The starting design is a helical minibinder of 94 residues, set against the ankyrin repeat-containing protein bda1 from rosids. Its first and fourth helices make most of the contact. Every structure and outcome here is an in silico prediction, reflecting a model's assessment of the interface rather than a measurement.

Target sequence: MEMLRLKPSFVRKLNPNGLSPIHVALLNRKTQVVRWLLKVDGDLVRVKGREGMTPLHDAAATKDHLDLLDDFLKVCPDSIEDVTIRNETALHVAVKCRKLEAFKRLVKWLQQNKSKNTMLWKRKILNWKNEGGNTVLHVAVSTNQPDASSILFSIIY

Starting binder: SVYIALLPKILVIQAQAGKMNPKELIEKLKKIVEKFIKELEKAEDSKANKKLKKLLKKLLKLAEKWKGAPDDDIDVEELEDLLHDIMMVLISDD

Here is the predicted structure of the unmutated complex.
Amino acid sequence: MEMLRLKPSFVRKLNPNGLSPIHVALLNRKTQVVRWLLKVDGDLVRVKGREGMTPLHDAAATKDHLDLLDDFLKVCPDSIEDVTIRNETALHVAVKCRKLEAFKRLVKWLQQNKSKNTMLWKRKILNWKNEGGNTVLHVAVSTNQPDASSILFSIIY
Amino acid sequence: SVYIALLPKILVIQAQAGKMNPKELIEKLKKIVEKFIKELEKAEDSKANKKLKKLLKKLLKLAEKWKGAPDDDIDVEELEDLLHDIMMVLISDD
């Protein structure tokens, strides 16, 4: 019966509001459910919901999910590369939403990742331009966020 | 309670979905679901509990439908959509 199989994709399906199960679990602050979903499929961190937001972007936009940021990047490091429909990395989202602690966690991860890809990710992510042509440093400086700007200057120069 | 106990079992089914015959999979789900319907009948009738009970009973009906059907007549998307709806109820309650 190789033709007749249930697709495992039902955990990735979006509801009418553009939210997958992991997005809904995040919205409702069901941290244990989020962790159960990640045990099933770590690539769920890369599922795009409404506005192209992944779970990593959602976690970067709020103070409520700081612990999950670390979990997401541990399970699915490639999610650091994902961008929204506005070409925003998770770093752009953290700065745009003025979430300094989320921003610090993401930067710390970029600096401490011992993967062979760390230097490529750091350079690619820090130089990435959003929809308006702005890097994360441009956003931090232009919106007068001196703590985020200082951190970015210290790792770029 | 029911919501915390049922969700992991649905997620185990997701892990098996590509590896198991759908008729075998839905029979496994039927056994799980029958237990939880009994628990929901003991619980107070909240909106979420009523919706969940309705969806679980729909799964039981689907399992009976598939038992008597040839493989060519099985629409696996019906089960996929139903599992999605069950999961969303389990996750969304406050």

Helix 1 lies against the target's Val33, Trp36, Leu37 and Val40, while helix 4 covers its Lys13, Asn15, Pro21 and Val24. Both reach the target's Phe10, and its loop around Leu6 meets several parts of the binder. Mutations are always in the binder, and the residues they touch are the target's. Each mutant is built on the running best and compared with it.

We begin with L11F+Q14A. Leu11 rests on the target's Trp36, Leu37 and Val40, while Gln14 touches Pro8, Phe10, Val11 and Val40 and hydrogen-bonds to the Pro8 backbone. The mutant is predicted to bind more weakly. Phe11 keeps all of leucine's partners, but Ala14 reaches only Phe10, so the missing glutamine side chain is a plausible cause.

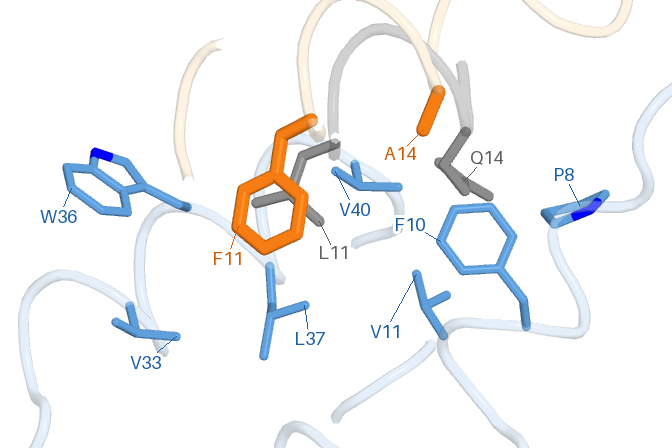
L11F+Q14A near the target's Phe10, Trp36 and Val40, with old side chains in gray, new ones in orange and target residues in blue. The close-ups each come from a single predicted structure, whose polar contacts are dashed; the discussion ignores those that don't recur across predictions.

V76A+L83V+M88F alters helix 4, where Val76 touches the target's Leu4, Leu83 its Phe10, and Met88 its Asn15, Ser20, Pro21 and Val24. By the model, this mutant is far less likely to bind. No reliable bound arrangement emerges, so the effects of the two smaller side chains and the rigid ring cannot be separated.

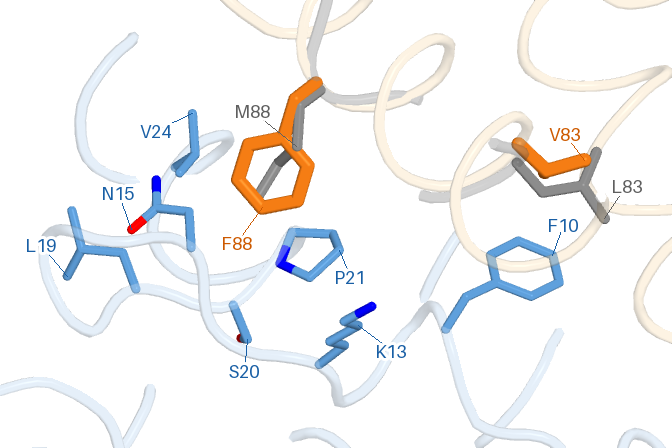
M88F and L83V with the target's Phe10, Asn15, Pro21 and Val24.

Q14F+A17M+D71E changes Gln14, the hydrogen-bond partner of the target's Pro8, along with Ala17, whose backbone bonds to Leu6, and Asp71, which touches Leu4. Predicted binding is much weaker. Phe14 keeps the packing but cannot make the side-chain hydrogen bond, and neither Met17 nor Glu71 holds a steady contact. Other contacts with the target's Arg5 and Leu6 disappear too, suggesting a looser hold on that loop.

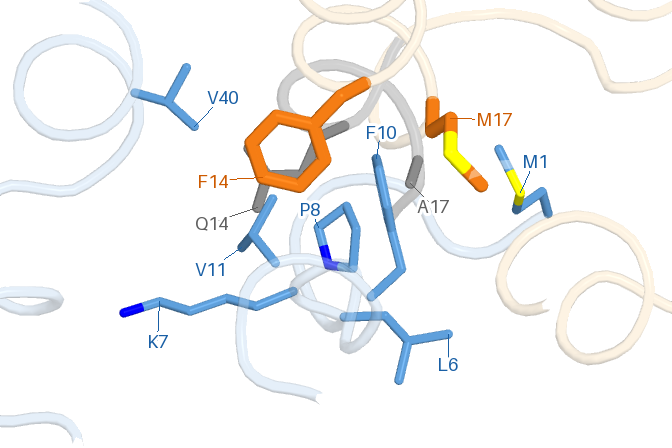
Q14F and A17M beside the target's Leu6, Pro8 and Phe10.

In Q14F+L83I+M88S, two residues that touch the target's Phe10 change together with the methionine over Pro21 and Val24. The combination is predicted to diminish binding sharply, and the model cannot place the binder with confidence. Losing both glutamine's polar group and methionine's reach may be responsible.

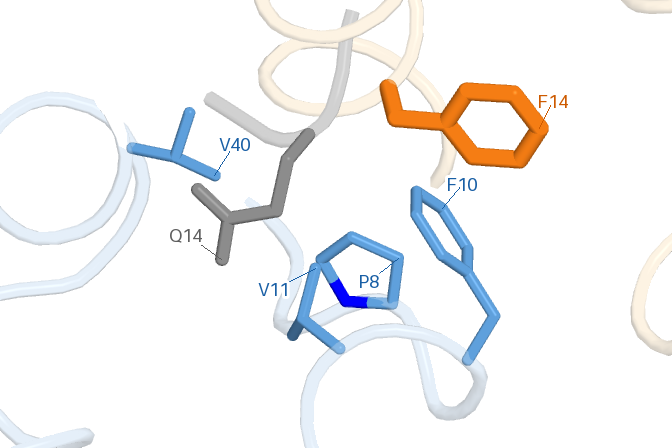
Q14F among the target's Pro8, Phe10, Val11 and Val40.

Next comes V76I+E80Q+L83Y+I91A. Val76 and Leu83 touch the target's Leu4 and Phe10, Glu80 lies against Leu6 and bonds to the Lys7 backbone, and Ile91 sits among Pro21, Val24, Ala25 and Val33. The model makes this mutant less likely to bind. Ile76 shifts to Leu6, Gln80 bonds to the Arg5 backbone, and Tyr83 stays on Phe10. Ala91 gains a backbone bond to Asn28 but loses Val33, perhaps leaving a hydrophobic hollow underfilled.

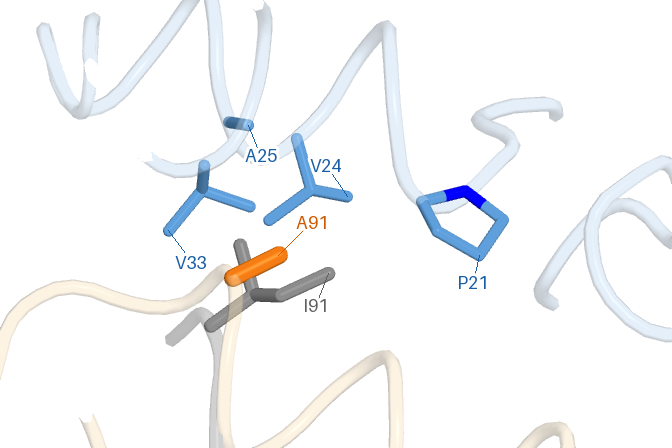
I91A with the target's Pro21, Val24, Ala25 and Val33.

L79F+D94E replaces a leucine that rests on the target's Leu6 and a terminal aspartate with no stable partner. Weaker binding is predicted. Phe79 still meets Leu6 and Glu94 stays free, but the binder's Glu80 loses Leu6 and its Pro22 loses Arg5. The larger ring may displace the target's loop.

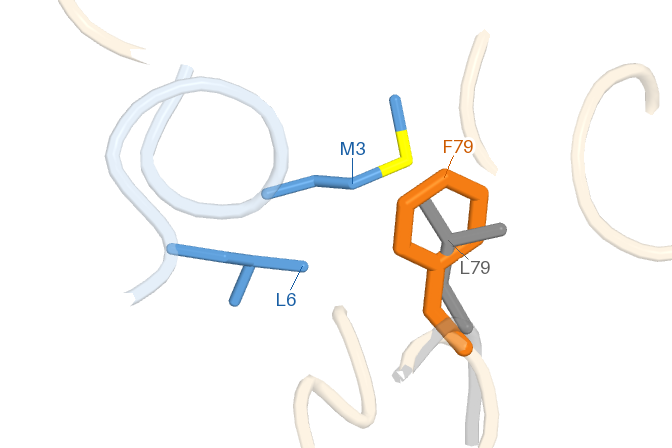
L79F near the target's Met3 and Leu6.

P22K+D71E+E80A changes residues along that same loop: Pro22 touches the target's Leu4 and Arg5, Asp71 its Leu4, and Glu80 its Leu6 and Lys7. The mutant is predicted to bind about as well as the running best, and is not kept. All three new residues only graze the target, while the binder's Ile10 gains Phe10 and its Gln14 trades Pro8 for Ser9. The original contacts appear replaceable.

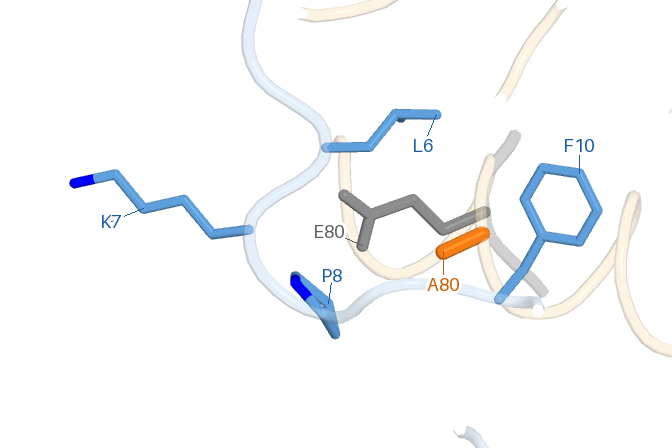
E80A beside the target's Leu6, Lys7, Pro8 and Phe10.

Consider L7E+I74P+V76F+E80I. Leu7 covers the target's Val33 and Trp36, Ile74 and Val76 touch Leu4, and Glu80 contacts Leu6 and Lys7. Predicted binding falls steeply, with no trustworthy complex to inspect. A carboxylate against a hydrophobic patch is one likely cost, though the other mutations may contribute.

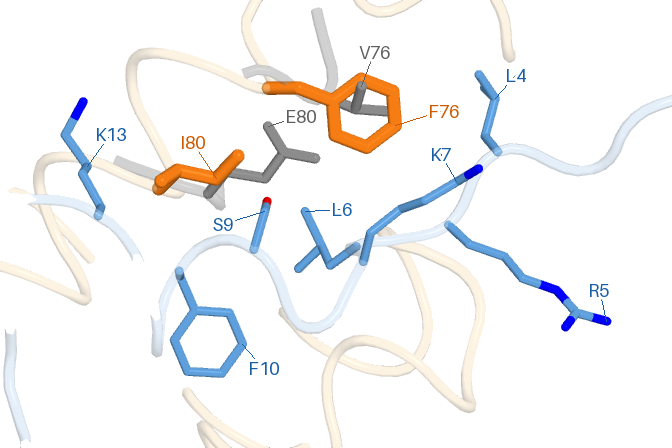
E80I and V76F along the target's Leu4, Arg5, Leu6 and Lys7.

In H84Y+M88N+D93W, the outgoing His84 bonds to the backbone of the target's Lys13 and shares Asn15 with Met88, while Asp93 only brushes Lys30. This mutant is much less likely to bind, by the model. Its placement is too uncertain for contacts to explain the result.

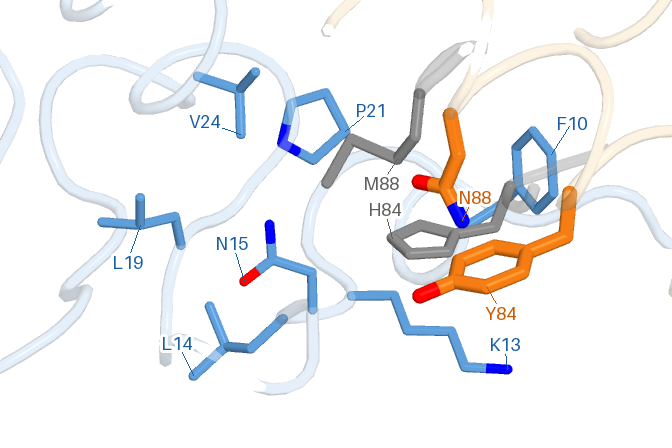
H84Y and M88N near the target's Lys13, Asn15 and Pro21.

L7I+L11M+M88V exchanges one hydrophobic residue for another at two positions facing the target's Trp36 and one over Pro21 and Val24. These mutations are predicted to diminish binding. Met11 keeps its partners and Ile7 loses Val33, but Val88 shows the largest change, retaining just a glancing touch on Val24. Valine is probably too short to span methionine's patch.

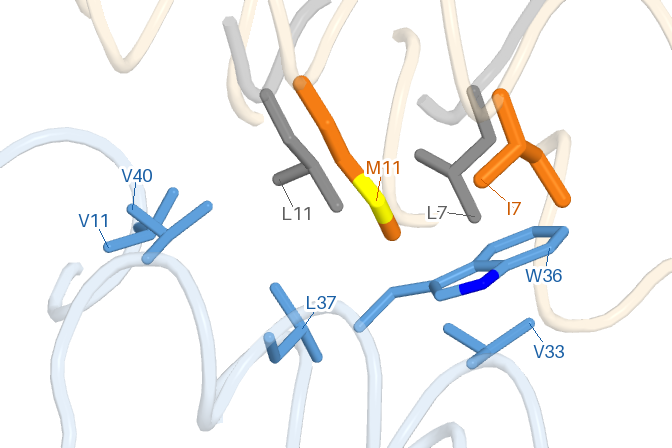
L11M and L7I against the target's Val33, Trp36, Leu37 and Val40.

P8L+I10Y+L79W+D81Y enlarges four residues. Pro8 touches the target's Trp36, Ile10 skims Phe10, Leu79 meets Leu6, and Asp81 forms a salt bridge with Lys13. The model predicts far weaker binding and finds no dependable way to seat the binder. Tyrosine cannot keep the charge pair, and the added bulk may crowd the interface.

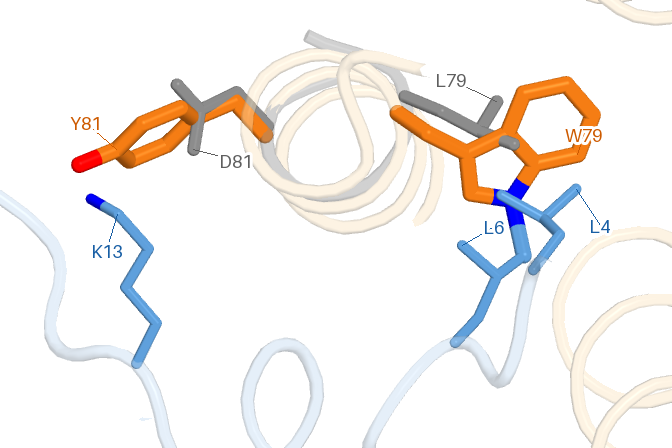
L79W and D81Y with the target's Leu4, Leu6 and Lys13.

L7F+M88I+I91Y changes Leu7 and Ile91, which both touch the target's Val33, and Met88, which lies over Pro21 and Val24. Binding becomes far less likely, by the model. No convincing complex forms, so crowding by two rings near Val33 is only a conjecture.

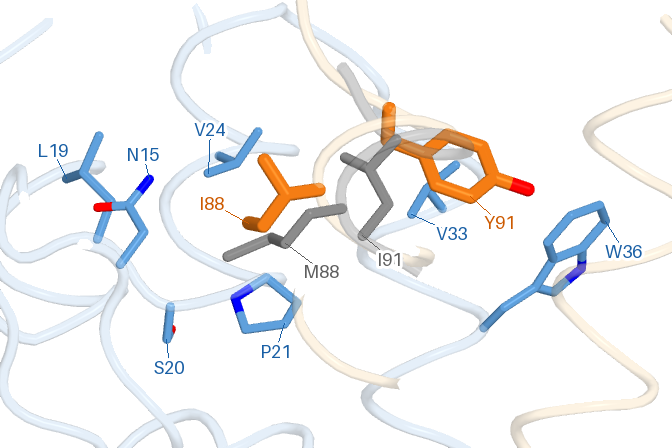
I91Y and M88I near the target's Pro21, Val24 and Val33.

A17M+H84Y changes two residues that bond to the target's backbone, Ala17 at Leu6 and His84 at Lys13. The pair is predicted to bind more weakly. Met17 again has no lasting contact, and Tyr84 packs against Phe10, Lys13 and Pro21 without the hydrogen bond. The binder's Gln14 also loses its bond to Pro8, so the new packing probably fails to repay the lost polar contacts.

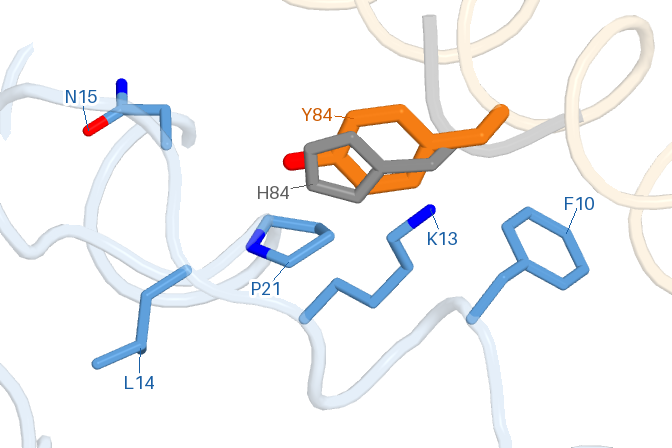
H84Y among the target's Phe10, Lys13, Asn15 and Pro21.

In E80G+S92A+D94N, Glu80 starts against the target's Leu6 and Lys7, Ser92 lightly touches Val24 and Asn28, and Asp94 has no steady partner. This mutant is predicted to bind more tightly and becomes the running best. Gly80 and Ala92 make only faint contact, and Asn94 remains free. The binder's Val76 picks up Arg5 as its Ile74 releases Leu4. The contacts offer no clear explanation, though removing glutamate may let the target's loop settle.

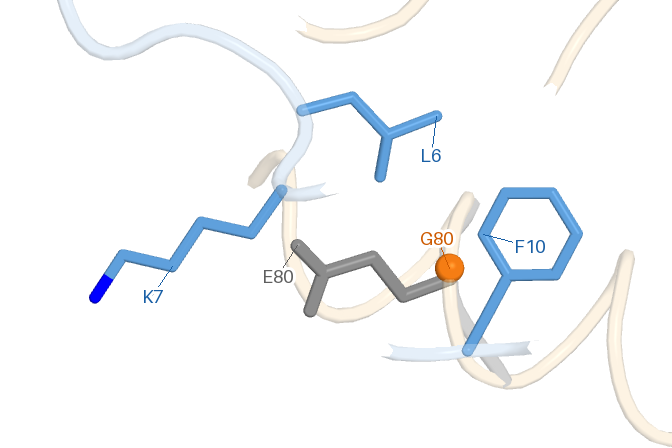
E80G beside the target's Leu6, Lys7 and Phe10.

L83F+A92E replaces the leucine on the target's Phe10 and the alanine at the edge of Val24 and Asn28. It is predicted to diminish binding greatly. Phe83 reaches Leu6 as well as Phe10, Glu92 lies against Val24, and the binder's Glu77 gains a salt bridge with Lys7. However, the binder's Gly18 and Val76 lose their contacts with Leu6. The ring may push the loop aside, or the new charge may suit Val24 poorly.

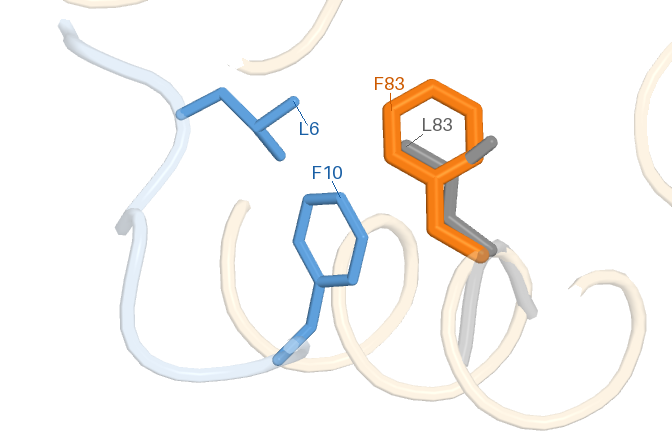
L83F with the target's Leu6 and Phe10.

Now take I4G+L7I+A15K+L90A. Ile4 grazes the target's Trp36, Leu7 covers Val33 and Trp36, and neither Ala15 nor Leu90 has a stable contact. By the model the mutant is more likely to bind, and all four mutations carry forward. Gly4 and Ala90 add no contacts, and Ile7 this time holds both partners. Lys15 reaches Val40, presumably through its hydrocarbon stem, while the binder's Ile10 packs against Phe10 and its Gln14 bonds to that residue's backbone. These additions may explain the gain. L7I also appeared in a weaker mutant, so its own effect is unclear.

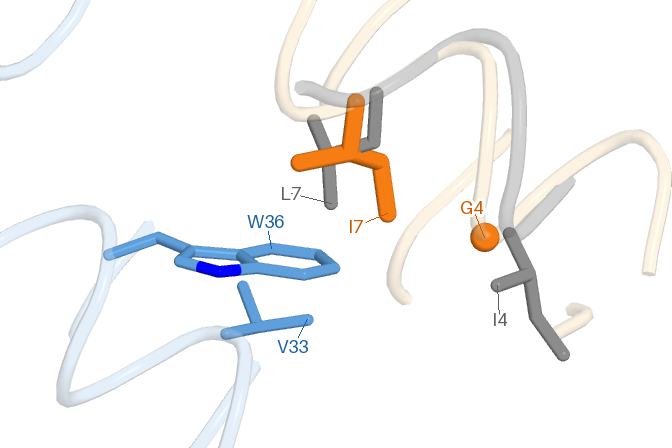
L7I and I4G beside the target's Val33 and Trp36.

P8Q+M87L changes the proline on the target's Trp36 and the methionine on Phe10, Val11 and Pro21. The pair is predicted to boost binding and gives a new running best. Gln8 stays on Trp36, and Leu87 keeps Phe10 and Pro21 but not Val11, so extra contact is not the explanation. Removing proline may steady helix 1, or the less flexible leucine may cost less to hold in place.

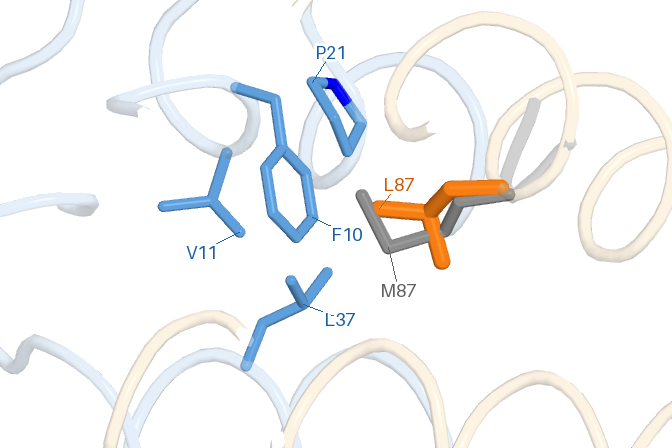
M87L with the target's Phe10, Val11 and Pro21.

Q8L+K15W+M88E alters Gln8 on the target's Trp36, Lys15 on Val40, and Met88 across Asn15, Ser20, Pro21 and Val24. The mutant is predicted to bind more weakly. Leu8 and Trp15 keep the same partners. Glu88 gains a hydrogen bond to Asn15 but loses Ser20 and Pro21, probably a poor trade that also leaves a charge beside Val24.

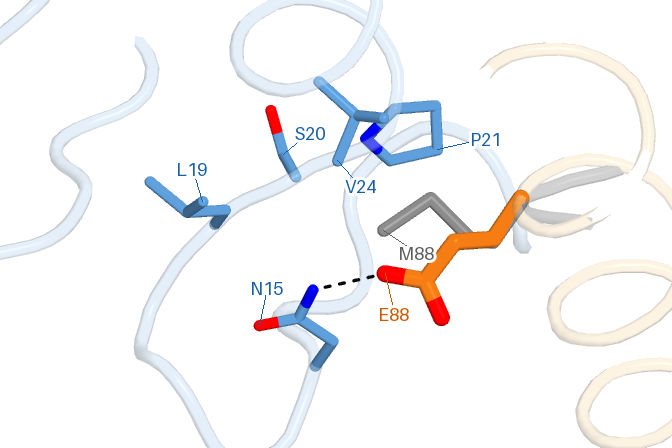
M88E near the target's Asn15, Ser20, Pro21 and Val24.

The best design overall carries I4G+L7I+P8Q+A15K+E80G+M87L+L90A+S92A+D94N. It is predicted to bind far more tightly than the starting design, and its interface is modelled with confidence.

Final binder: SVYGALIQKILVIQKQAGKMNPKELIEKLKKIVEKFIKELEKAEDSKANKKLKKLLKKLLKLAEKWKGAPDDDIDVEELGDLLHDILMVAIADN

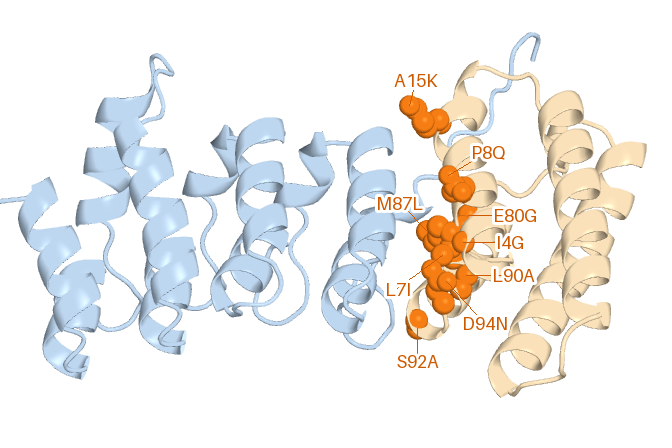
The whole final complex, with the target in pale blue, the binder in pale orange and side chains that differ from the start as orange spheres.

Because every mutant combines mutations, the preferences at single positions remain inferences. On helix 1, the predictions favor aliphatic side chains at 7 and 11 against the target's Val33, Trp36, Leu37 and Val40. They favor Gln14 for its hydrogen bonds to the target's backbone, and small residues at 17 and 18 beside its Leu6. Gln8 and Lys15 fit along the edge.

On helix 4, they favor leucines at 79, 83 and 87 near the target's Leu6 and Phe10, with Asp81 and His84 engaging its Lys13. Met88 and Ile91 cover the target's Pro21 and Val24, and every mutant that replaces Met88 is predicted to bind more weakly. Position 80 can be as small as glycine. The changes to avoid, by these predictions, are aromatic rings in place of the interface leucines, acidic groups against hydrophobic patches, and extra bulk that comes at the cost of hydrogen bonds to the target's backbone.